The target is the bacterial ribonuclease VapC.

Target sequence: MAVVDSGPLIAALNRADPHHRSCLEILTSLRHDVVVPALCVAEVAYLIGRRLGAEVEASFLAGLQALDVQGPSPEDWPPVAELVRRFADLPLGGTDASVVVLAERLEADHLVTLDRCHFSVVRPRGVEVLFPKRGG

Starting minibinder: MKKEKIELLKKLEKLIKKAGNNLILFLVDLQIFAVENGDDEEIEDWEWSNEDIEAAIKILEEQ

The two are predicted to dock like this:
């Protein structure tokens, strides 16, 4: 199972992104079921609404019914808060902290992200982090 | 042309249903909707090019 955060999703949708093609290709090649963190969905939905309009955003939201979107469970919030507090100087934001906690709880095989700065420092235990390459 | 892009996206969708994953299927369906219902003043960077779609088709055909 793979977890995909907002960076690769946005890049796959936006041809102007330097990682566009590599993210599109990685997401196409994934052989496992994919989970998208709920907080990442909120960020993507916001951008879609602003760039593509309300009808496309509504279609995106309706389509989430078929996608495996998972947020923090009630017991996840204390670890999320602790990661934010521990890495406040980085900073690690609540969304990235929730991705770490979710990936560990789900025992994901992979996390796909563009954020080398955060996920080189804060690594989900037992999860292989994949960084799509720039320019391709 | 819009019609050609939709034909490519539907070919890709068919391949994904056989061998792809839930996320890429979701993104393809979003692209079909956006192309069919988007403004003609192009949201050019947010619609896949035909070359993008062809690259994805090739990946799935080679699996």
């Amino acid at each position: 199972m793979a977890v995909v955060d907002s960076g690769p999703l946005i890049a796959a949708l936006n041809r102007a992104d330097p990682h566009h093609r590599s993210c599109l290709e990685i997401l196409t090649s994934l052989r496992h079921d994919v989970v998208v963190p709920a907080l990442c969905v909120a960020e993507v939905a916001y951008l879609i609404g602003r760039r593509l309009g309300a009808e496309v955003e509504a279609s995106f939201l309706a389509g989430l019914q078929a996608l495996d979107v998972q947020g923090p469970s009630p017991e996840d919030w204390p670890p999320v808060a602790e990661l934010v507090r521990r890495f406040a100087d980085l900073p690690l934001g609540g969304t990235d902290a929730s991705v770490v906690v979710l990936a560990e709880r789900l025992e994901a095989d992979h996390l796909v992200t563009l954020d080398r700065c955060h996920f080189s420092v804060v690594r989900p235990r037992g999860v292989e982090v994949l960084f799509p390459k720039r320019g391709g | 042309m819009k019609k050609e892009k939709i034909e490519l996206l539907k070919k890709l969708e068919k391949l994904i249903k056989k061998a792809g994953n839930n996320l890429i299927l979701f993104l393809v369906d979003l692209q079909i909707f956006a192309v069919e219902n988007g403004d003609d003043e192009e949201i050019e960077d947010w619609e896949w090019s035909n070359e993008d779609i062809e690259a994805a088709i090739k990946i799935l055909e080679e699996q």

All structures and binding effects here are computed, not measured.

## Step 1

Problem: Does mutating the binder's Phe26 to Tyr, Glu44 to Tyr and Ala56 to Leu weaken binding?

Solution: Yes, predicted binding is weaker, so the starting design remains the incumbent. Tyr26 keeps the old ring's packing and hydrogen-bonds to target Phe60's backbone, while Leu56 reaches target Leu24 and Glu25. Packing lost elsewhere, on target Ala16 and His20, may outweigh these gains.

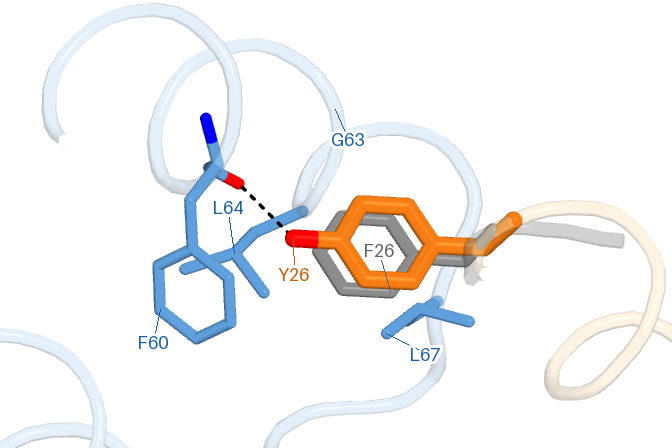
Phe26 to Tyr, old side chain gray and new orange, with target Phe60, Gly63, Leu64 and Leu67 in blue. In every panel, a dashed line is a polar contact in that particular model; the text goes by what most predictions agree on, which may be fewer bonds.

## Step 2

Problem: Do Glu44 to Tyr, Trp46 to Leu and Gln63 to Thr help or harm binding?

Solution: They harm predicted binding. In binder helix 3, Trp46 spans target Leu13, Asn14, Leu47, Arg51 and Leu52; leucine, probably too small here, retains only Leu13. Position 44 also loses its backbone hydrogen bond to target Arg15.

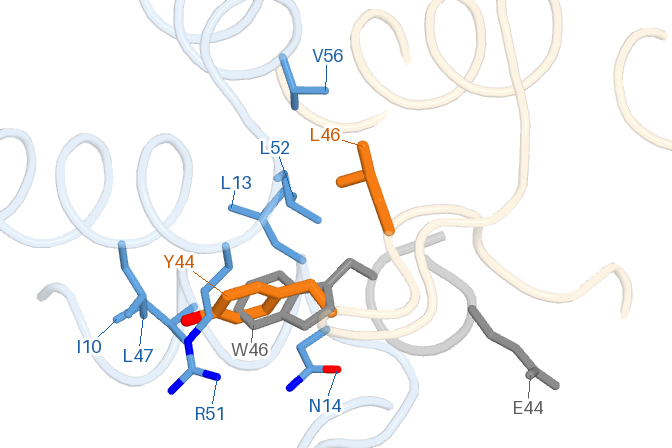
Trp46 to Leu and Glu44 to Tyr, with target Leu13, Leu47, Arg51 and Leu52.

## Step 3

Problem: Is binding worse or better with Asn22 to Ala, Phe26 to Tyr, Ala56 to Tyr and Gln63 to Met?

Solution: Far worse, by prediction. The incumbent's Phe26 rests against target Phe60, Leu64 and Leu67, but the variant cannot be placed reliably, so contacts cannot explain the drop.

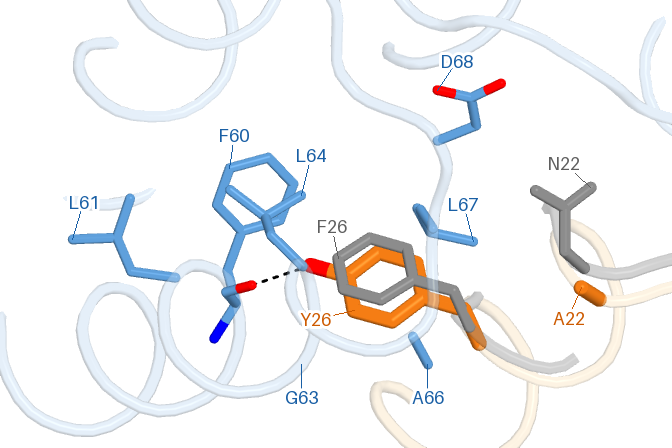
Phe26 to Tyr and Asn22 to Ala, with target Phe60, Ala66 and Leu67.

## Step 4

Problem: With Phe33 to Trp, Ala34 to Leu and Ala55 to Phe, does the binder become less sticky?

Solution: No, it is predicted to be stickier, and becomes the incumbent. In helix 2, Trp33 keeps contact with target Glu55, Val56 and Ser59, and Leu34 newly reaches Val56. In helix 4, Phe55 covers target Glu25 as well as Arg21. Larger side chains plausibly bury more surface, though the credit cannot be divided.

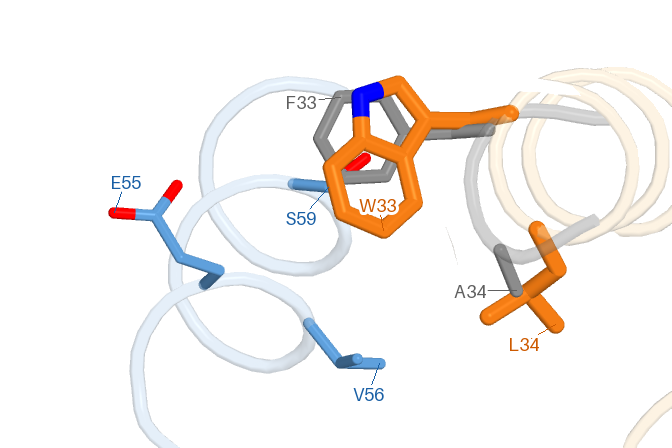
Phe33 to Trp and Ala34 to Leu, with target Glu55, Val56 and Ser59.

## Step 5

Problem: Should Leu23 to Gln, Leu30 to Pro and Glu42 to Ser keep, gain or lose binding?

Solution: A large loss is expected. Polar Gln23 hydrogen-bonds to the target backbone but gives up leucine's hydrophobic contacts with target Val4 and Leu67. Proline, lacking a backbone amide hydrogen, may also destabilize binder helix 2.

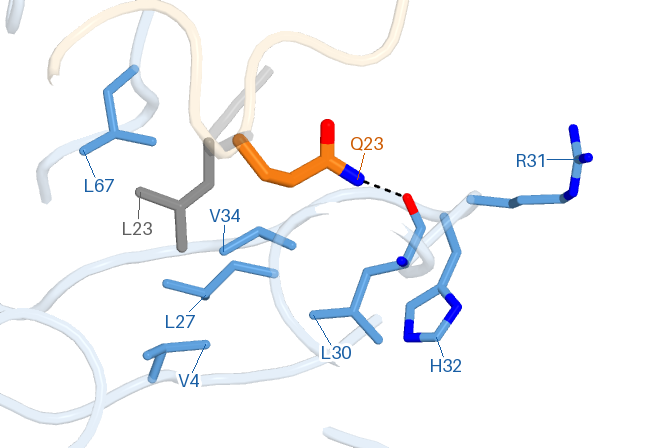
Leu23 to Gln, with target Val4, Leu27, Val34 and Leu67.

## Step 6

Problem: Do Asn21 to Trp, Ile24 to Gln, Leu30 to Gly and Asp45 to Gln make a weaker binder?

Solution: Yes, a much weaker one in prediction. No dependable bound arrangement emerges, so explanations are tentative. Tryptophan may fail to replace Asn21's hydrogen bonds to the target backbone, and glycine removes the side chain that meets target Phe60.

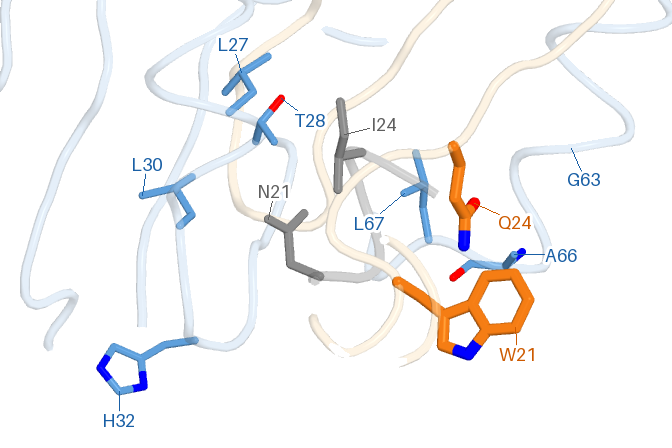
Asn21 to Trp and Ile24 to Gln, overlaid on the incumbent's pose, with target Leu27, Thr28 and Leu30.

## Step 7

Problem: Do Leu23 to Glu, Asp45 to Asn and Phe55 to Met help or harm?

Solution: They greatly harm modelled binding. Glu23 loses target Val4, Leu27 and Leu67, probably because a charge suits this hydrophobic patch poorly. Neutral Asn45 keeps the backbone hydrogen bond to target Arg15 but forfeits the salt bridge.

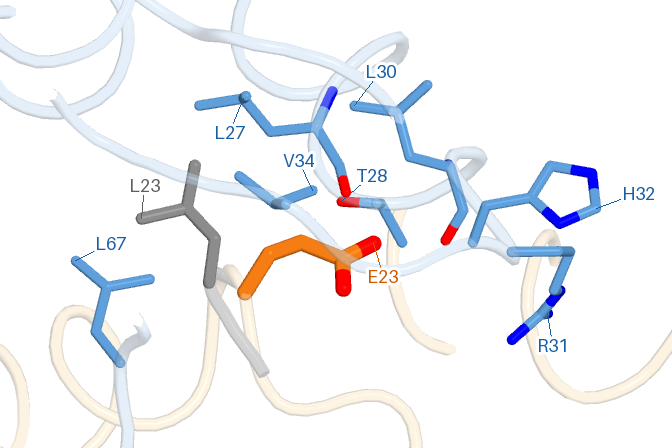
Leu23 to Glu, with target Leu27, Leu30, Val34 and Leu67.

## Step 8

Problem: Is binding better or worse with Leu27 to Ile, Leu30 to Ile, Glu44 to Val and Asp52 to Glu?

Solution: Predicted binding is far worse. Glu52 trades packing on target Leu24 for a salt bridge with target Arg15, while Val44 loses the backbone bond to that arginine. Both isoleucines maintain contact, but branching near the backbone may strain their helix.

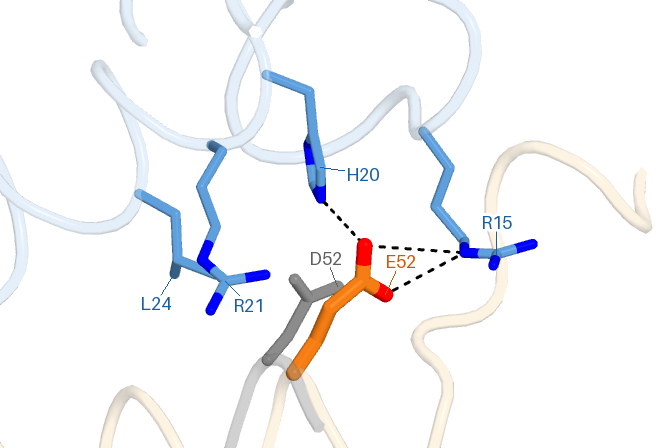
Asp52 to Glu, with target Arg15, His20, Arg21 and Leu24.

## Step 9

Problem: With Leu30 to Phe, Asp40 to Pro, Glu44 to Arg and Ala56 to Met, is the binder less sticky?

Solution: No, it is computed to be stickier, and takes over as incumbent. Where Leu30 meets only target Phe60, Phe30 also reaches Leu13, Ile48 and Val56, suggesting a better-filled hydrophobic pocket. Met56 settles against target Leu24, Arg44 preserves the backbone bond to target Arg15, and Pro40 makes no lasting contact. No mutation is tested alone.

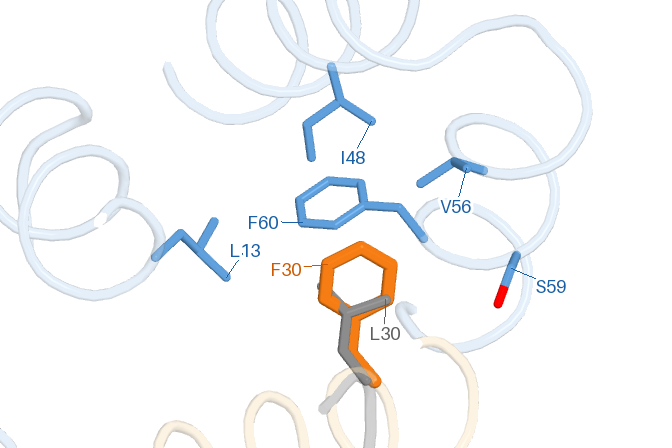
Leu30 to Phe, with target Leu13, Ile48, Val56 and Phe60.

## Step 10

Problem: Should Leu23 to Phe, Phe30 to Lys, Glu47 to Asn and Leu60 to Tyr keep, gain or lose binding?

Solution: They are expected to lose a great deal. Lys30 abandons the hydrophobic pocket and hydrogen-bonds to target Ser59. Phe23 exchanges target Val4 for Leu9 and Val36, which apparently cannot make up for the vacancy.

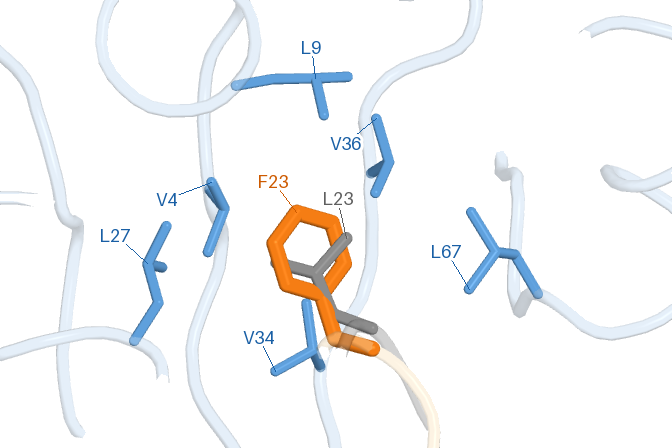
Leu23 to Phe, with target Val4, Leu9, Val34 and Val36.

## Step 11

Problem: Do Asp45 to Leu, Glu47 to Gln, Phe55 to Trp and Gln63 to Asp weaken binding?

Solution: Yes, modelled binding weakens. The contacts explain little: backbone bonds to target Arg15 survive, Trp55 packs like phenylalanine, and Asp63 gains a salt bridge with target Arg31. Removing negative charge near Arg15 may matter, as may Asp52's lost packing on target His20.

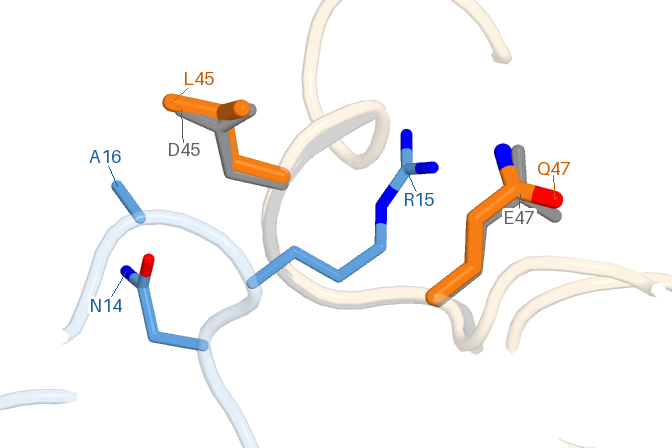
Asp45 to Leu and Glu47 to Gln, with target Asn14, Arg15 and Ala16.

## Step 12

Problem: Do Asn22 to Tyr, Glu51 to Arg, Phe55 to Asn and Leu60 to Val help or harm?

Solution: Neither, really; predicted binding is similar and the incumbent stays. Tyr22, like asparagine, only grazes the target. Asn55 and Val60 shed packing, and Arg51 brings positive charge near target Arg21. These positions seem tolerant, although new hydrogen bonds to target Thr28's backbone may compensate.

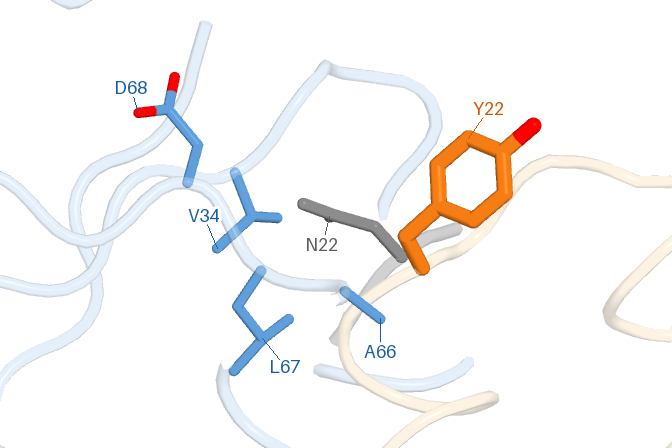
Asn22 to Tyr, with target Ala66 and Leu67.

## Step 13

Problem: Is binding worse or better with Ile24 to Phe, Phe26 to Tyr, Phe30 to Thr and Leu34 to Ile?

Solution: Much worse, as computed. Small, polar Thr30 holds none of Phe30's pocket contacts, a likely cause, and Tyr26 loses target Leu64. Added packing by Phe24 on target Leu24 and Ile34 on target Val56 does not rescue the design.

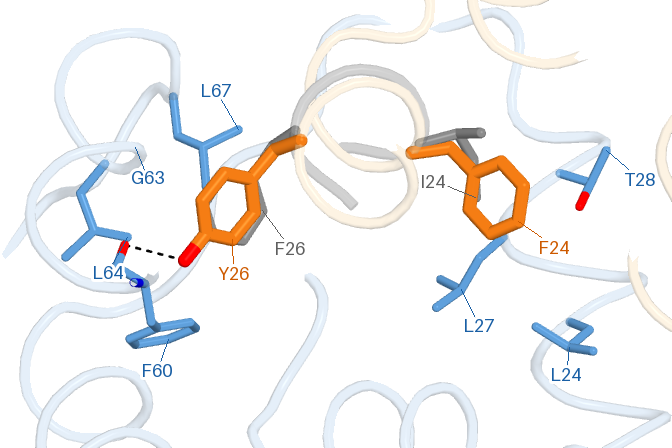
Phe26 to Tyr and Ile24 to Phe, with target Leu24, Thr28, Phe60 and Leu64.

## Step 14

Problem: With Leu23 to Thr, Arg44 to Lys, Ser49 to Tyr and Phe55 to Gly, does stickiness fall?

Solution: Yes, it is predicted to fall. Of leucine's partners, the shorter Thr23 keeps only target Leu67. Gly55 loses contact and may loosen helix 4, where Asp52 lets go of target His20 and Leu24.

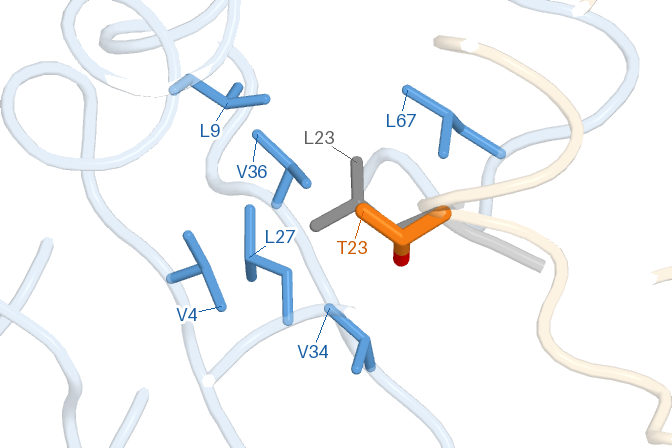
Leu23 to Thr, with target Val4, Leu27, Val34 and Leu67.

## Step 15

Problem: Should Ile24 to Met, Phe55 to Ala and Met56 to Ala keep, gain or lose binding?

Solution: They are expected to keep it, and the incumbent stands. Ala55 only brushes target Arg21 and Glu25, suggesting the ring is dispensable. Met24 picks up target Leu24 as position 56 shifts from it to target Thr28, possibly balancing the exchange.

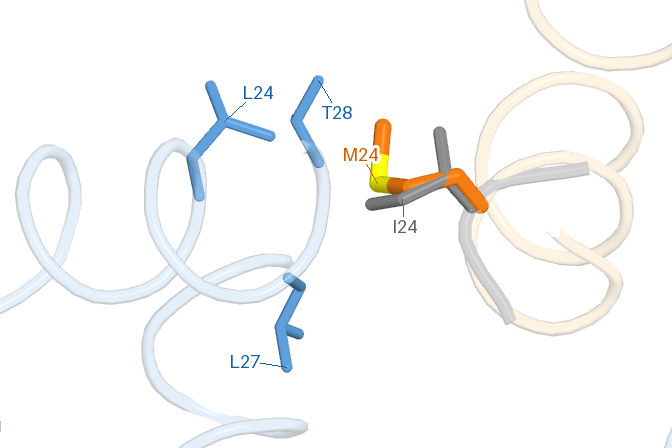
Ile24 to Met, with target Leu24, Leu27 and Thr28.

## Step 16

Problem: Do Leu23 to Ile, Ser49 to Asp, Asp52 to Phe and Leu60 to Arg make a weaker binder?

Solution: Yes, predicted binding is far weaker. Ile23 retains leucine's partners, so suspicion falls on Phe52, which cannot form aspartate's hydrogen bond to target His20 or salt bridge with Arg21. Asp49's new salt bridge with target Arg15 seems insufficient compensation.

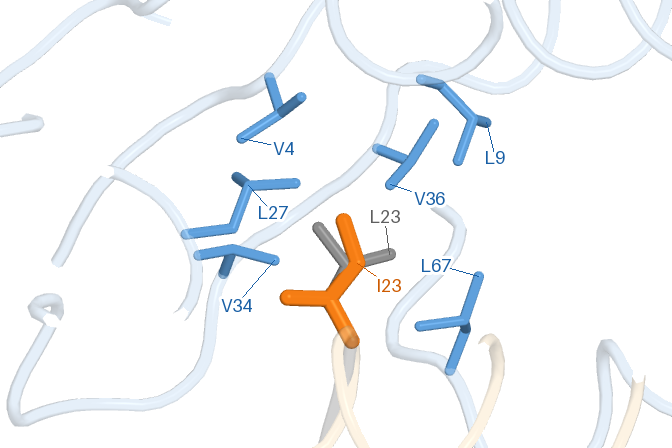
Leu23 to Ile, with target Val4, Leu27, Val34 and Leu67.

## Step 17

Problem: Do Ile24 to Met, Glu51 to Asp and Leu60 to Val help or harm?

Solution: Neither; computed binding is about equal, so the incumbent remains. Met24 keeps isoleucine's partners, Asp51 gains a salt bridge with target Arg21, and Val60 draws back from target Thr28. These effects may be small or may cancel.

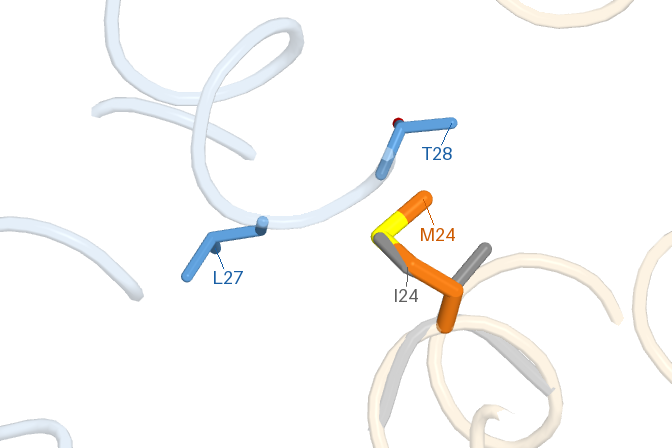
Ile24 to Met, with target Leu27 and Thr28.

## What VapC wants from a binder

The best design comes from step 9 and is predicted to bind far better than the start, with a confidently modelled interface. It carries Leu30 to Phe, Phe33 to Trp, Ala34 to Leu, Asp40 to Pro, Glu44 to Arg, Ala55 to Phe and Ala56 to Met.

Final sequence: MKKEKIELLKKLEKLIKKAGNNLILFLVDFQIWLVENGDPEEIRDWEWSNEDIEFMIKILEEQ

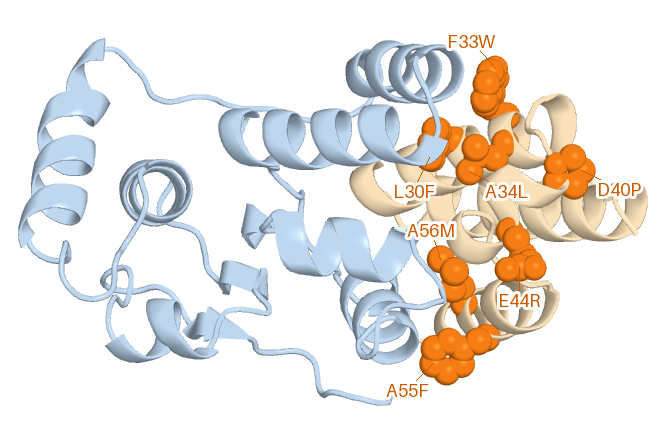
The final complex, target pale blue and binder pale orange, with mutated side chains as orange spheres.

Because mutations come in groups, each position's preference is an inference. The predictions favor a hydrophobic face on binder helix 2: leucine at 23 and 27, phenylalanine at 26 and 30, and an aromatic ring at 33. Beyond it, they favor bulky Trp46, backbone hydrogen bonds from positions 44, 45 and 47 to target Arg15, and short, acidic Asp52 beside target His20 and Arg21. Binder positions 51, 55, 56 and 60 appear more forgiving.

The predictions disfavor polar residues at binder positions 23 and 30, proline or glycine within helix 2, shrinking Trp46 and replacing Asp52. Extra hydrogen bonds or salt bridges elsewhere do not appear to repay those losses.